# Substitutions in a helical minibinder against a GTPase

The target was a GTPase, possibly a single domain of the full protein. The site of interest comprised two helical segments and a short stretch of loop.

Target sequence: MTLTALVSGGSAGMRETAIYSALEQDLARSGVHLGTALILEGLPDGKAAKLPPGLEHDLDIKRIAPGCLCCIGNLTLRVTLNRLLRKPPARLYISIADSTHLAQLRAFLLLPPYDDFLEMTADLAV

Starting minibinder, 85 residues: NNYKKRLTRKELKKVLSRLFKRAVKKHGAYSKEADEAFENYLDILFGQLQEEEGGGEEVSGKKAVRRFRRWLRRYIRKQLKKKAQ

A model of the two together, with the target as the first chain:
Amino acid sequence: MTLTALVSGGSAGMRETAIYSALEQDLARSGVHLGTALILEGLPDGKAAKLPPGLEHDLDIKRIAPGCLCCIGNLTLRVTLNRLLRKPPARLYISIADSTHLAQLRAFLLLPPYDDFLEMTADLAV
Amino acid sequence: NNYKKRLTRKELKKVLSRLFKRAVKKHGAYSKEADEAFENYLDILFGQLQEEEGGGEEVSGKKAVRRFRRWLRRYIRKQLKKKAQ
Repeated sequence: MTLTALVSGGSAGMRETAIYSALEQDLARSGVHLGTALILEGLPDGKAAKLPPGLEHDLDIKRIAPGCLCCIGNLTLRVTLNRLLRKPPARLYISIADSTHLAQLRAFLLLPPYDDFLEMTADLAV
Repeated sequence: NNYKKRLTRKELKKVLSRLFKRAVKKHGAYSKEADEAFENYLDILFGQLQEEEGGGEEVSGKKAVRRFRRWLRRYIRKQLKKKAQ
């Protein structure tokens, strides 16, 4: 099972920073690198959030154009998830640009097939 | 779930049939959404088998995989039609 959290609010850069902070806290607490993937929706504000030292080779980062995660049944999300789940990570963060679609995205992930592969954890609100 | 293990063709049919029935149940009926969920199950599970082994009893090569998917889809649809009678 892949532990999955949705990240919403703020800017794309703010959401990335929140994810990296959560990863640093997990590493400090556990002392181990979990196999981690990120699905990041949104445009950087011309600058990506700084990747913390020591994390760059432990992360599988997929960047998705804005609007590609907003609708149930989005082909880009399904293709991305299906490839990712061929070698499932221990941890997944999904950053969504429009938080008004958060409930729809969660409902999509809680239905087959993804409910057999993903375990939803608390959201990160920025 | 044992669908990550190397499976014979018969065992794979049973696993996929169970997953398709579950998709139909959770989506509320035989529907486009259930069909899409099943296609996504196939994509994930065949991808995992390809990653974990290069040579089991499983079909290799894109043409053979496509034939197997088509046969399995027909088989499962026939089973669901029998249940819906």

On the target, one segment presented Arg78, Asn82, Leu85 and Arg86. The loop residues Leu111 and Pro112 led into the other, formed by Pro113, Tyr114, Asp115, Asp116 and Phe117.

All structures and binding changes were computed from predicted interfaces, and none was measured. Each mutant was made from the best binder so far, called the parent.

## Mutant 1: Leu45Lys/Gln48Tyr

In the binder's second helix, Leu45 became lysine and Gln48 tyrosine. The starting design could not be placed reliably on the target, so neither had assignable partners. The mutant ranked worse, and its own placement was too uncertain to show why.

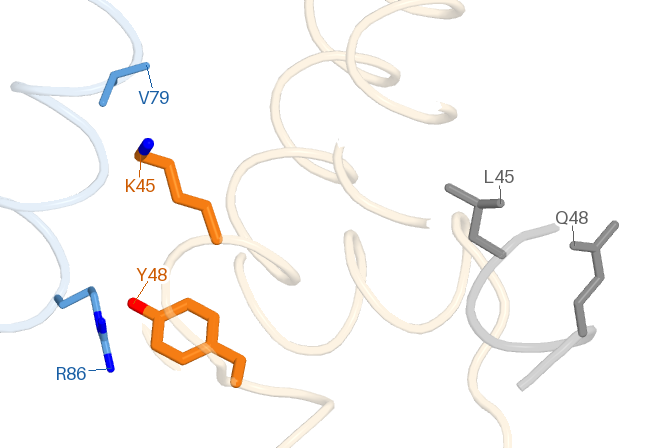
Leu45Lys/Gln48Tyr near target Val79 and Arg86, with the parent overlaid on the mutant's pose, old side chains in gray, new ones in orange and target residues in blue. Only one of the repeated predictions is pictured each time, with dashes for its possible hydrogen bonds; only those that persist from model to model count as bonds in the text.

## Mutant 2: Glu36Arg/Ile44Asn

This pair reversed the charge of Glu36 and made Ile44 polar, both helix 2 positions without defined contacts. It was predicted to be deleterious. No dependable binding mode emerged, and the two effects could not be separated.

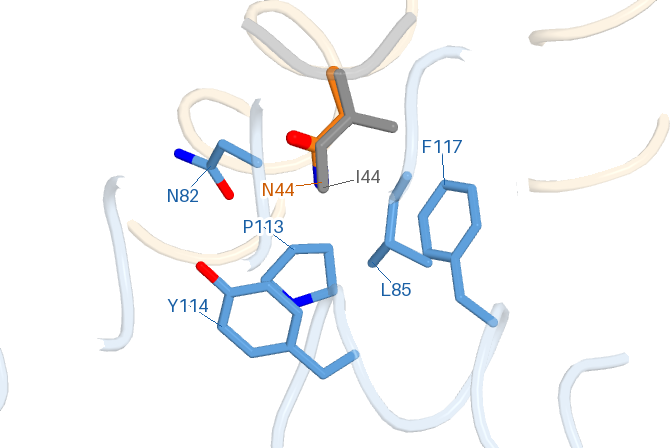
Ile44Asn with target Asn82, Leu85, Pro113, Tyr114 and Phe117.

## Mutant 3: Glu51Trp

Glu51, late in helix 2 and without known partners, was exchanged for a large aromatic residue. Predicted affinity fell. The docking remained uncertain, leaving no structural explanation.

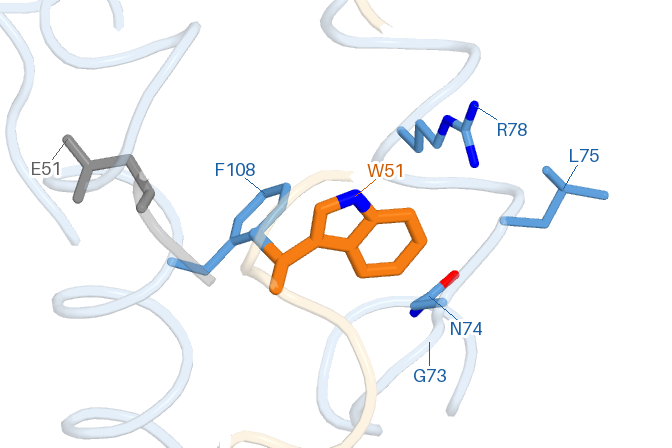
Glu51Trp near target Asn74, Leu75, Arg78 and Phe108, with the parent overlaid on the mutant's pose.

## Mutant 4: Gln48Trp/Glu51Tyr

Aromatic rings replaced Gln48 and Glu51, polar residues a turn apart whose contacts were undefined. The combination was computed to be unfavorable. The added ring surface did not give the binder a settled position.

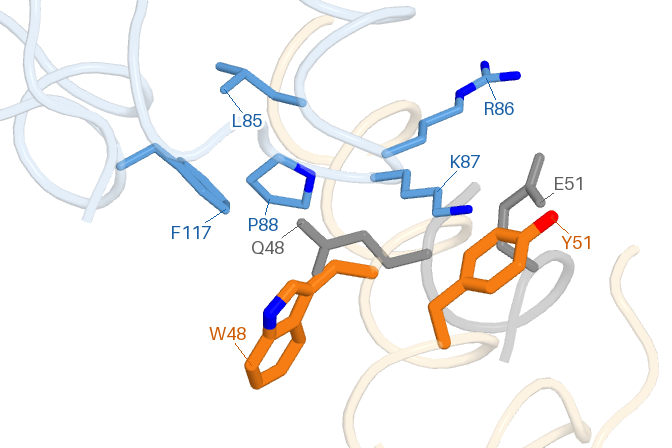
Gln48Trp/Glu51Tyr with target Leu85, Arg86, Lys87, Pro88 and Phe117.

## Mutant 5: Arg22Lys/Ile44Ser

A conservative exchange at Arg22 in helix 1 accompanied a small hydroxyl side chain in place of Ile44. Neither original residue had an established partner. The mutant ranked worse, again without an interpretable interface.

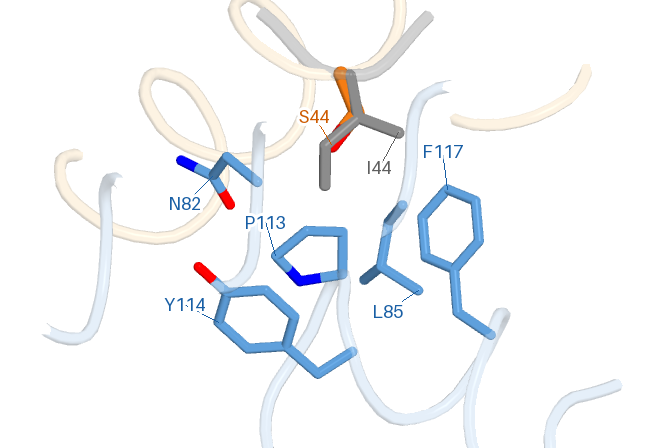
Ile44Ser beside target Asn82, Leu85, Pro113, Tyr114 and Phe117.

## Mutant 6: Ile44Val

Ile44, still without assigned contacts, was shortened by one carbon while staying branched and hydrophobic. Predicted affinity dropped. With neither complex reliably modelled, the loss could not be traced to target packing.

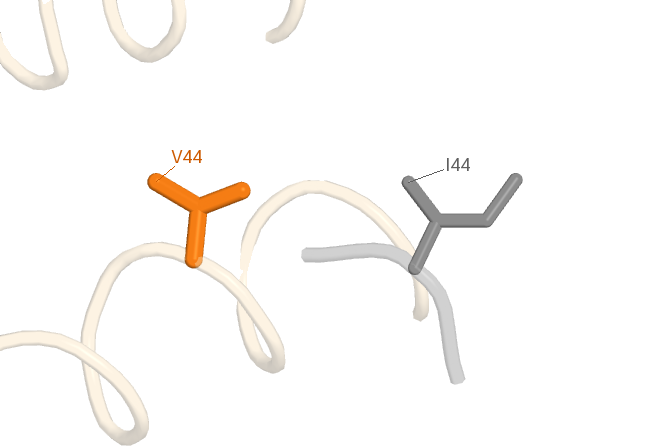
Ile44Val with the parent overlaid on the mutant's pose and no target residue close enough to draw.

## Mutant 7: Gly47Ile

Gly47, in helix 2 with no defined target neighbor, acquired a bulky hydrophobic side chain. The substitution was predicted to be deleterious. Replacing glycine often stabilizes a helix, but the binder's position stayed unresolved and the result unexplained.

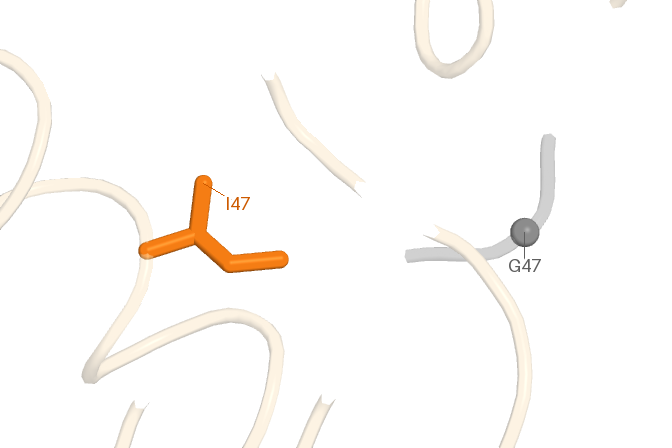
Gly47Ile with the parent superposed on the mutant's pose and no target residue in drawing range.

## Mutant 8: Leu42Phe/Gly55Glu

Leu42 in helix 2 became phenylalanine, and Gly55 in the following loop became glutamate. Neither had identifiable contacts in the starting design. The mutant ranked far better and became the parent.

The binder now had a credible pose, yet neither new residue touched the target consistently. The benefit may have been indirect, through packing within the binder or a less flexible loop, and could not be assigned to either substitution alone.

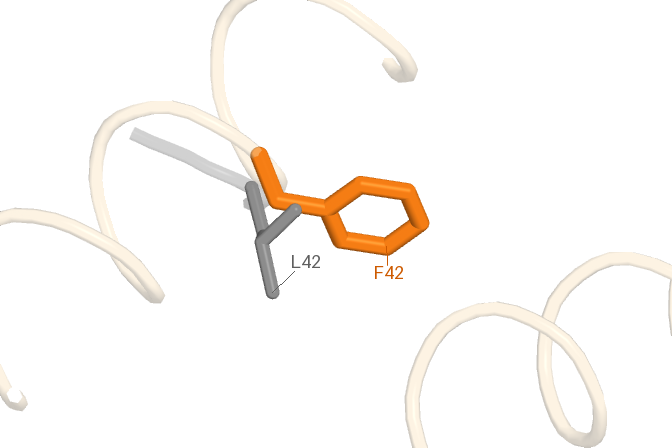
Leu42Phe, with no target residue near enough to show.

## Mutant 9: Asp43Trp/Gln48Glu

Tryptophan replaced Asp43, which grazed target Asn82 and Arg86. Glutamate replaced Gln48, which hydrogen-bonded to the backbone of target Leu85 and lay against Arg86. Predicted affinity fell sharply, and the defined pose was lost. Glutamate cannot ordinarily donate a hydrogen bond as glutamine can, although crowding by the tryptophan was also a plausible cause.

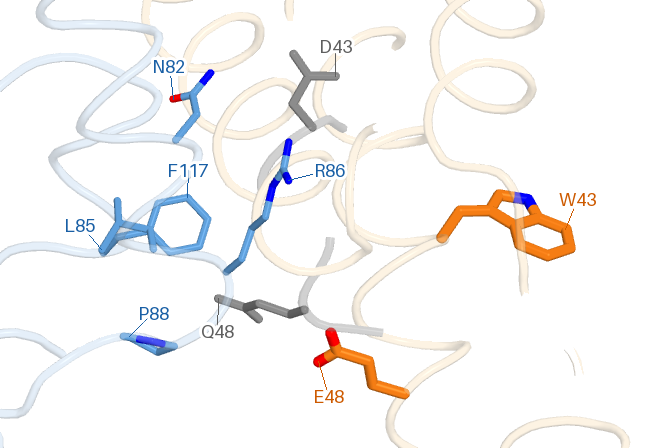
Asp43Trp/Gln48Glu overlaid on the parent's pose, with target Asn82, Leu85, Arg86, Pro88 and Phe117.

## Mutant 10: Asp35Glu

Asp35 in helix 2, which made no persistent target contact, was lengthened by one methylene. The mutant ranked worse. Glutamate made no lasting contact either, so the interface did not explain the difference.

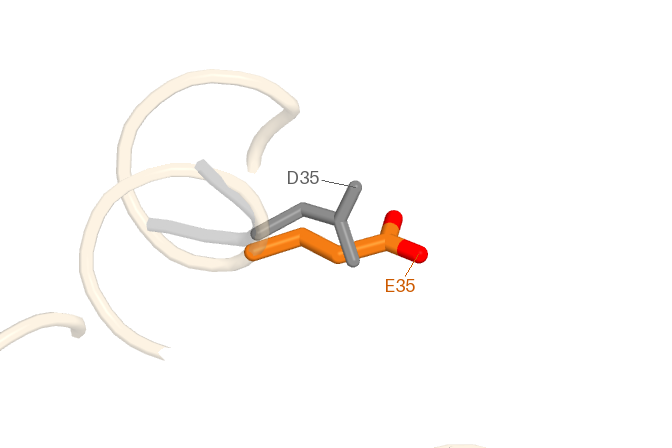
Asp35Glu, with no target residue close enough to draw.

## Mutant 11: Asn40Leu

Leucine replaced Asn40, a helix 2 residue that hydrogen-bonded to target Asn82 and rested against both it and Pro113. This was computed to be strongly unfavorable, and the binder could no longer be placed with confidence. Because leucine is similar in size but nonpolar, the result suggested that the amide's hydrogen bond helped hold the helix in position.

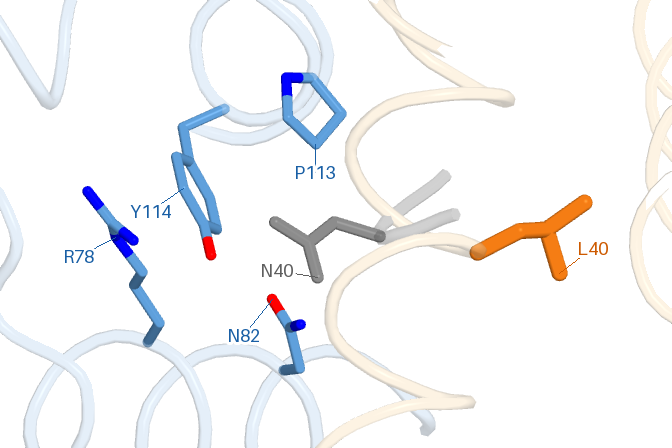
Asn40Leu with target Arg78, Asn82, Pro113 and Tyr114.

## Mutant 12: Tyr41Lys

Lysine replaced Tyr41 in helix 2, which contacted target Pro112, Pro113, Asp116 and Phe117 and hydrogen-bonded to Asp116. Predicted affinity rose greatly, and Lys41 joined Phe42 and Glu55 in the parent.

Lys41 touched only target Pro113, but contacts changed around it. Binder Asn40 gained packing against target Tyr114, binder Asp43 a hydrogen bond to target Asn82, and Trp71 in binder helix 3 a contact with target Pro113. In helix 1, Arg22 lost its salt bridges to target Asp115 and Asp116, and Lys26 left target Pro112. Removing the ring probably let helices 2 and 3 seat better. The positive charge may also have suited the nearby target aspartates, though Lys41 formed no salt bridge.

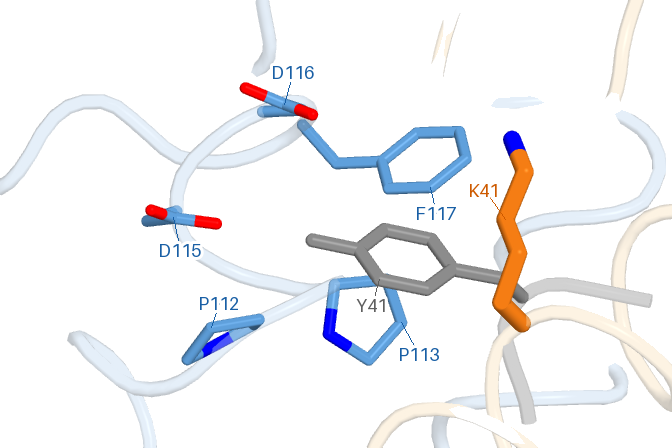
Tyr41Lys with target Pro112, Pro113, Asp115, Asp116 and Phe117.

## Mutant 13: Arg18Lys

Arg18 in helix 1, with no regular target partner, became lysine. The substitution was predicted to be neutral and was not kept. Lysine also lacked stable contacts, consistent with a position outside the interface that accepted either basic residue.

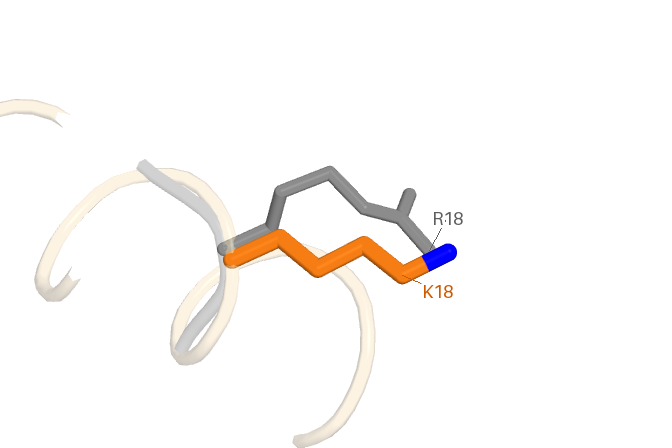
Arg18Lys, with no target residue in drawing range.

## Mutant 14: Gly47Gln/Glu51Tyr

Glutamine replaced Gly47, which just brushed target Arg86, and tyrosine replaced Glu51, which leaned against the same arginine. The mutant ranked far worse. The binder shifted, and neither new residue held a consistent target contact. Added bulk at position 47 or loss of the acid at 51 could have spoiled the fit around the arginine.

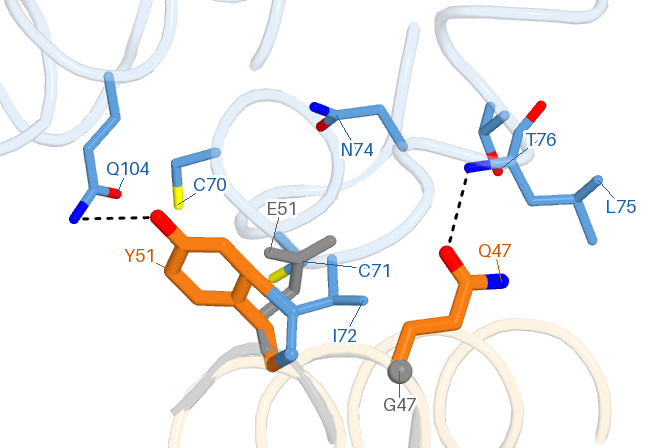
Gly47Gln/Glu51Tyr near target Cys70, Cys71, Ile72, Asn74 and Leu75, with the parent overlaid on the mutant's pose.

## Mutant 15: Asn40Ile/Lys41Tyr

Asn40, hydrogen-bonded to target Asn82 and nestled against Pro113 and Tyr114, became isoleucine. Binder Lys41, also touching that proline, reverted to tyrosine. The pair was predicted to be strongly deleterious and gave no reliable pose. The reversion alone would have restored the much lower-ranked previous parent. That design did have a defined pose, however, suggesting that isoleucine did additional harm, perhaps by removing the hydrogen bond.

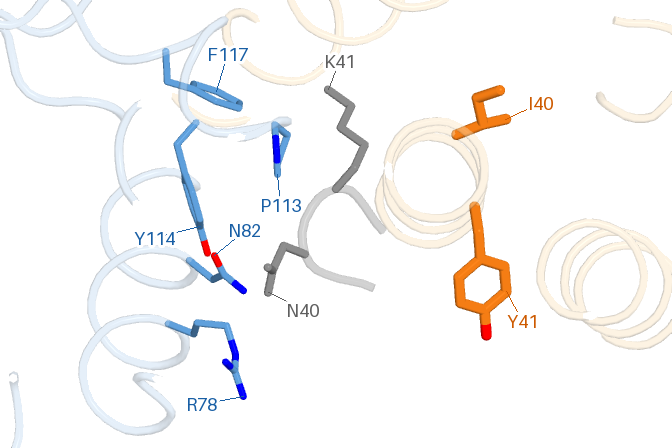
Asn40Ile/Lys41Tyr overlaid on the parent's pose, with target Arg78, Asn82, Pro113, Tyr114 and Phe117.

## Mutant 16: Gln48Phe/Trp71Ser

Phenylalanine replaced Gln48, the partner of target Arg86 and the Leu85 backbone. Serine replaced binder Trp71, which lay on target Pro113 and hydrogen-bonded to Asp116. Computed affinity fell steeply, and the docking became uncertain. Phenylalanine lacks a side-chain donor and serine cannot match an indole's reach or surface, so either could have been responsible.

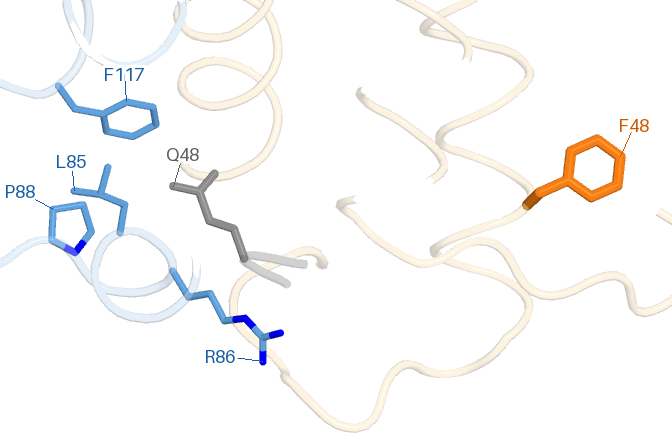
Gln48Phe superposed on the parent's pose, with target Leu85, Arg86, Pro88 and Phe117.

## Mutant 17: Ala37Arg/Gln48Ile

Ala37 in helix 2, which sat against target Pro112, became arginine, while Gln48, bonded to the target's Leu85 backbone, became isoleucine. The combination was computed to be highly unfavorable, leaving no trustworthy pose. Arginine may have been too large beside the proline, and isoleucine could not supply the hydrogen bond, but their contributions were not separated.

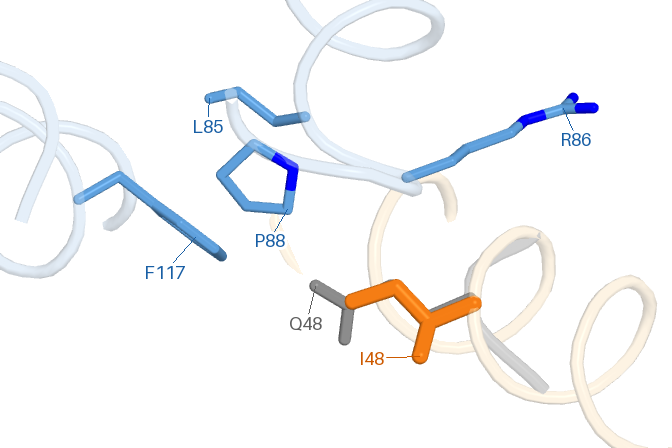
Gln48Ile overlaid on the parent's pose, with target Leu85, Arg86, Pro88 and Phe117.

## Mutant 18: Ile44Trp

Tryptophan replaced Ile44, which fitted among target Asn82, Leu85 and Phe117. The mutant ranked far worse.

The indole kept those neighbors and also reached target Pro113. Binder Asp43 and Glu51 gained salt bridges to target Arg78 and Arg86, respectively. However, binder Glu36 traded its salt bridge with target Arg78 for contact with Leu111, and binder Asn40 lost its hydrogen bond to target Asn82 and its packing on Pro113. The larger ring apparently disturbed interactions worth more than those it added.

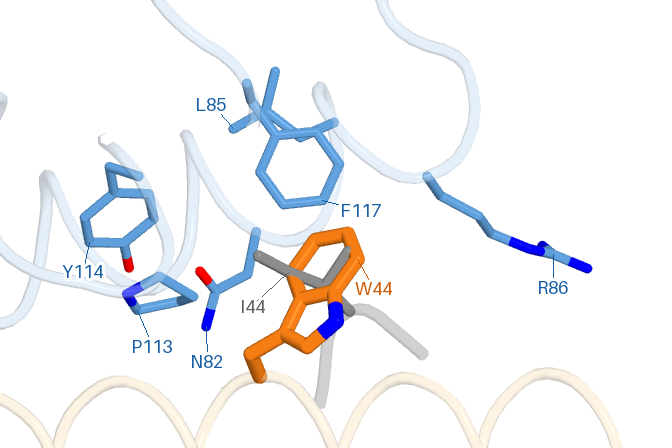
Ile44Trp among target Asn82, Leu85, Arg86, Pro113, Tyr114 and Phe117.

## Mutant 19: Asn40Val/Lys41Arg

Valine replaced Asn40, which engaged target Asn82, Pro113 and Tyr114, and arginine replaced Lys41 beside target Pro113. Predicted affinity fell substantially.

Val40 retained the packing on target Pro113 and Tyr114 but lacked the hydrogen bond, while Arg41 touched target Pro113 and Phe117. Target Arg86 gained a salt bridge with binder Asp43 and lost contact with Glu51. The missing hydrogen bond would fit the other results at position 40, although the arginine may have contributed.

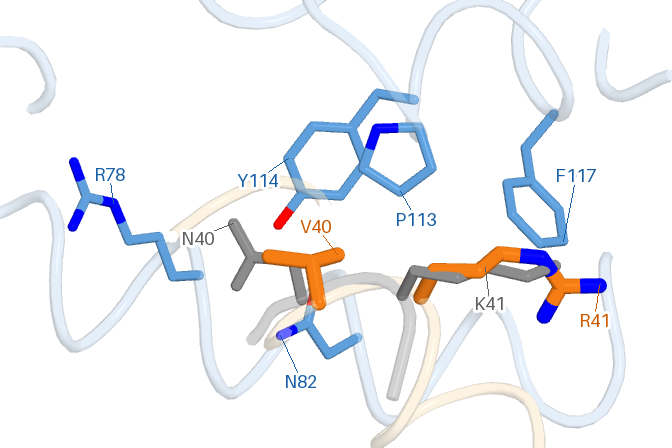
Asn40Val/Lys41Arg with target Arg78, Asn82, Pro113, Tyr114 and Phe117.

## The final design

The best design was mutant 12, carrying Tyr41Lys/Leu42Phe/Gly55Glu. It ranked far better than the start and had a confidently predicted interface.

Final sequence: NNYKKRLTRKELKKVLSRLFKRAVKKHGAYSKEADEAFENKFDILFGQLQEEEGEGEEVSGKKAVRRFRRWLRRYIRKQLKKKAQ

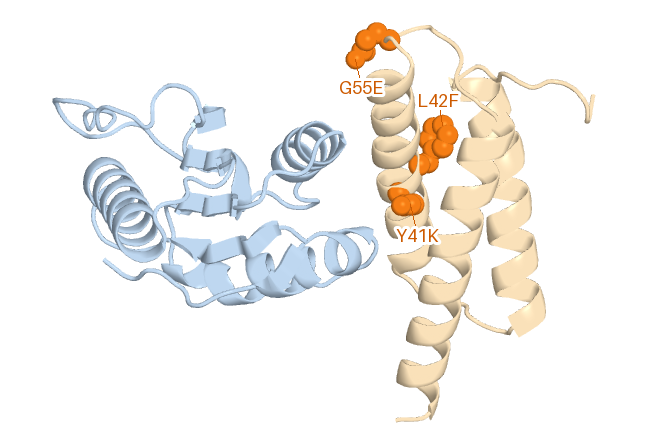
The final complex, with the target in pale blue, the binder in pale orange and side chains that differ from the start as orange spheres.

## What this target wants from a binder

The predictions favored a helix with a medium-sized hydrophobic residue flanked by hydrogen-bonding amides. Binder Ile44 sat against target Leu85 and Phe117, with Asn40 bonding to target Asn82 on one side and Gln48 to the target's Leu85 backbone on the other. Single substitutions supported Asn40 and Ile44, whereas Gln48 was changed only in pairs. Binder Asp43 also bonded to target Asn82, while the small Ala37 and flexible Lys41 met target Pro112 and Pro113, respectively.

Complementary charges surrounded this center in the favored model. Binder Glu36 paired with target Arg78, and Glu51 lay against target Arg86. From binder helix 3, Arg74 formed a salt bridge with target Asp116, and Lys78 with both Asp115 and Asp116. That helix also laid Tyr75 on target Pro112 and Trp71 on target Pro113, the tryptophan hydrogen-bonding to Asp116. These contacts were not tested individually in this pose.

The predictions argued against hydrophobic replacements at binder position 40, tyrosine at 41 and tryptophan at 44. Less certainly, they disfavored bulk at 37, 43 or 47 and loss of Gln48, Glu51 or Trp71. They favored keeping Phe42 and Glu55 together despite their lack of steady target contacts, and preserving the central hydrogen bonds over adding contacts with larger side chains.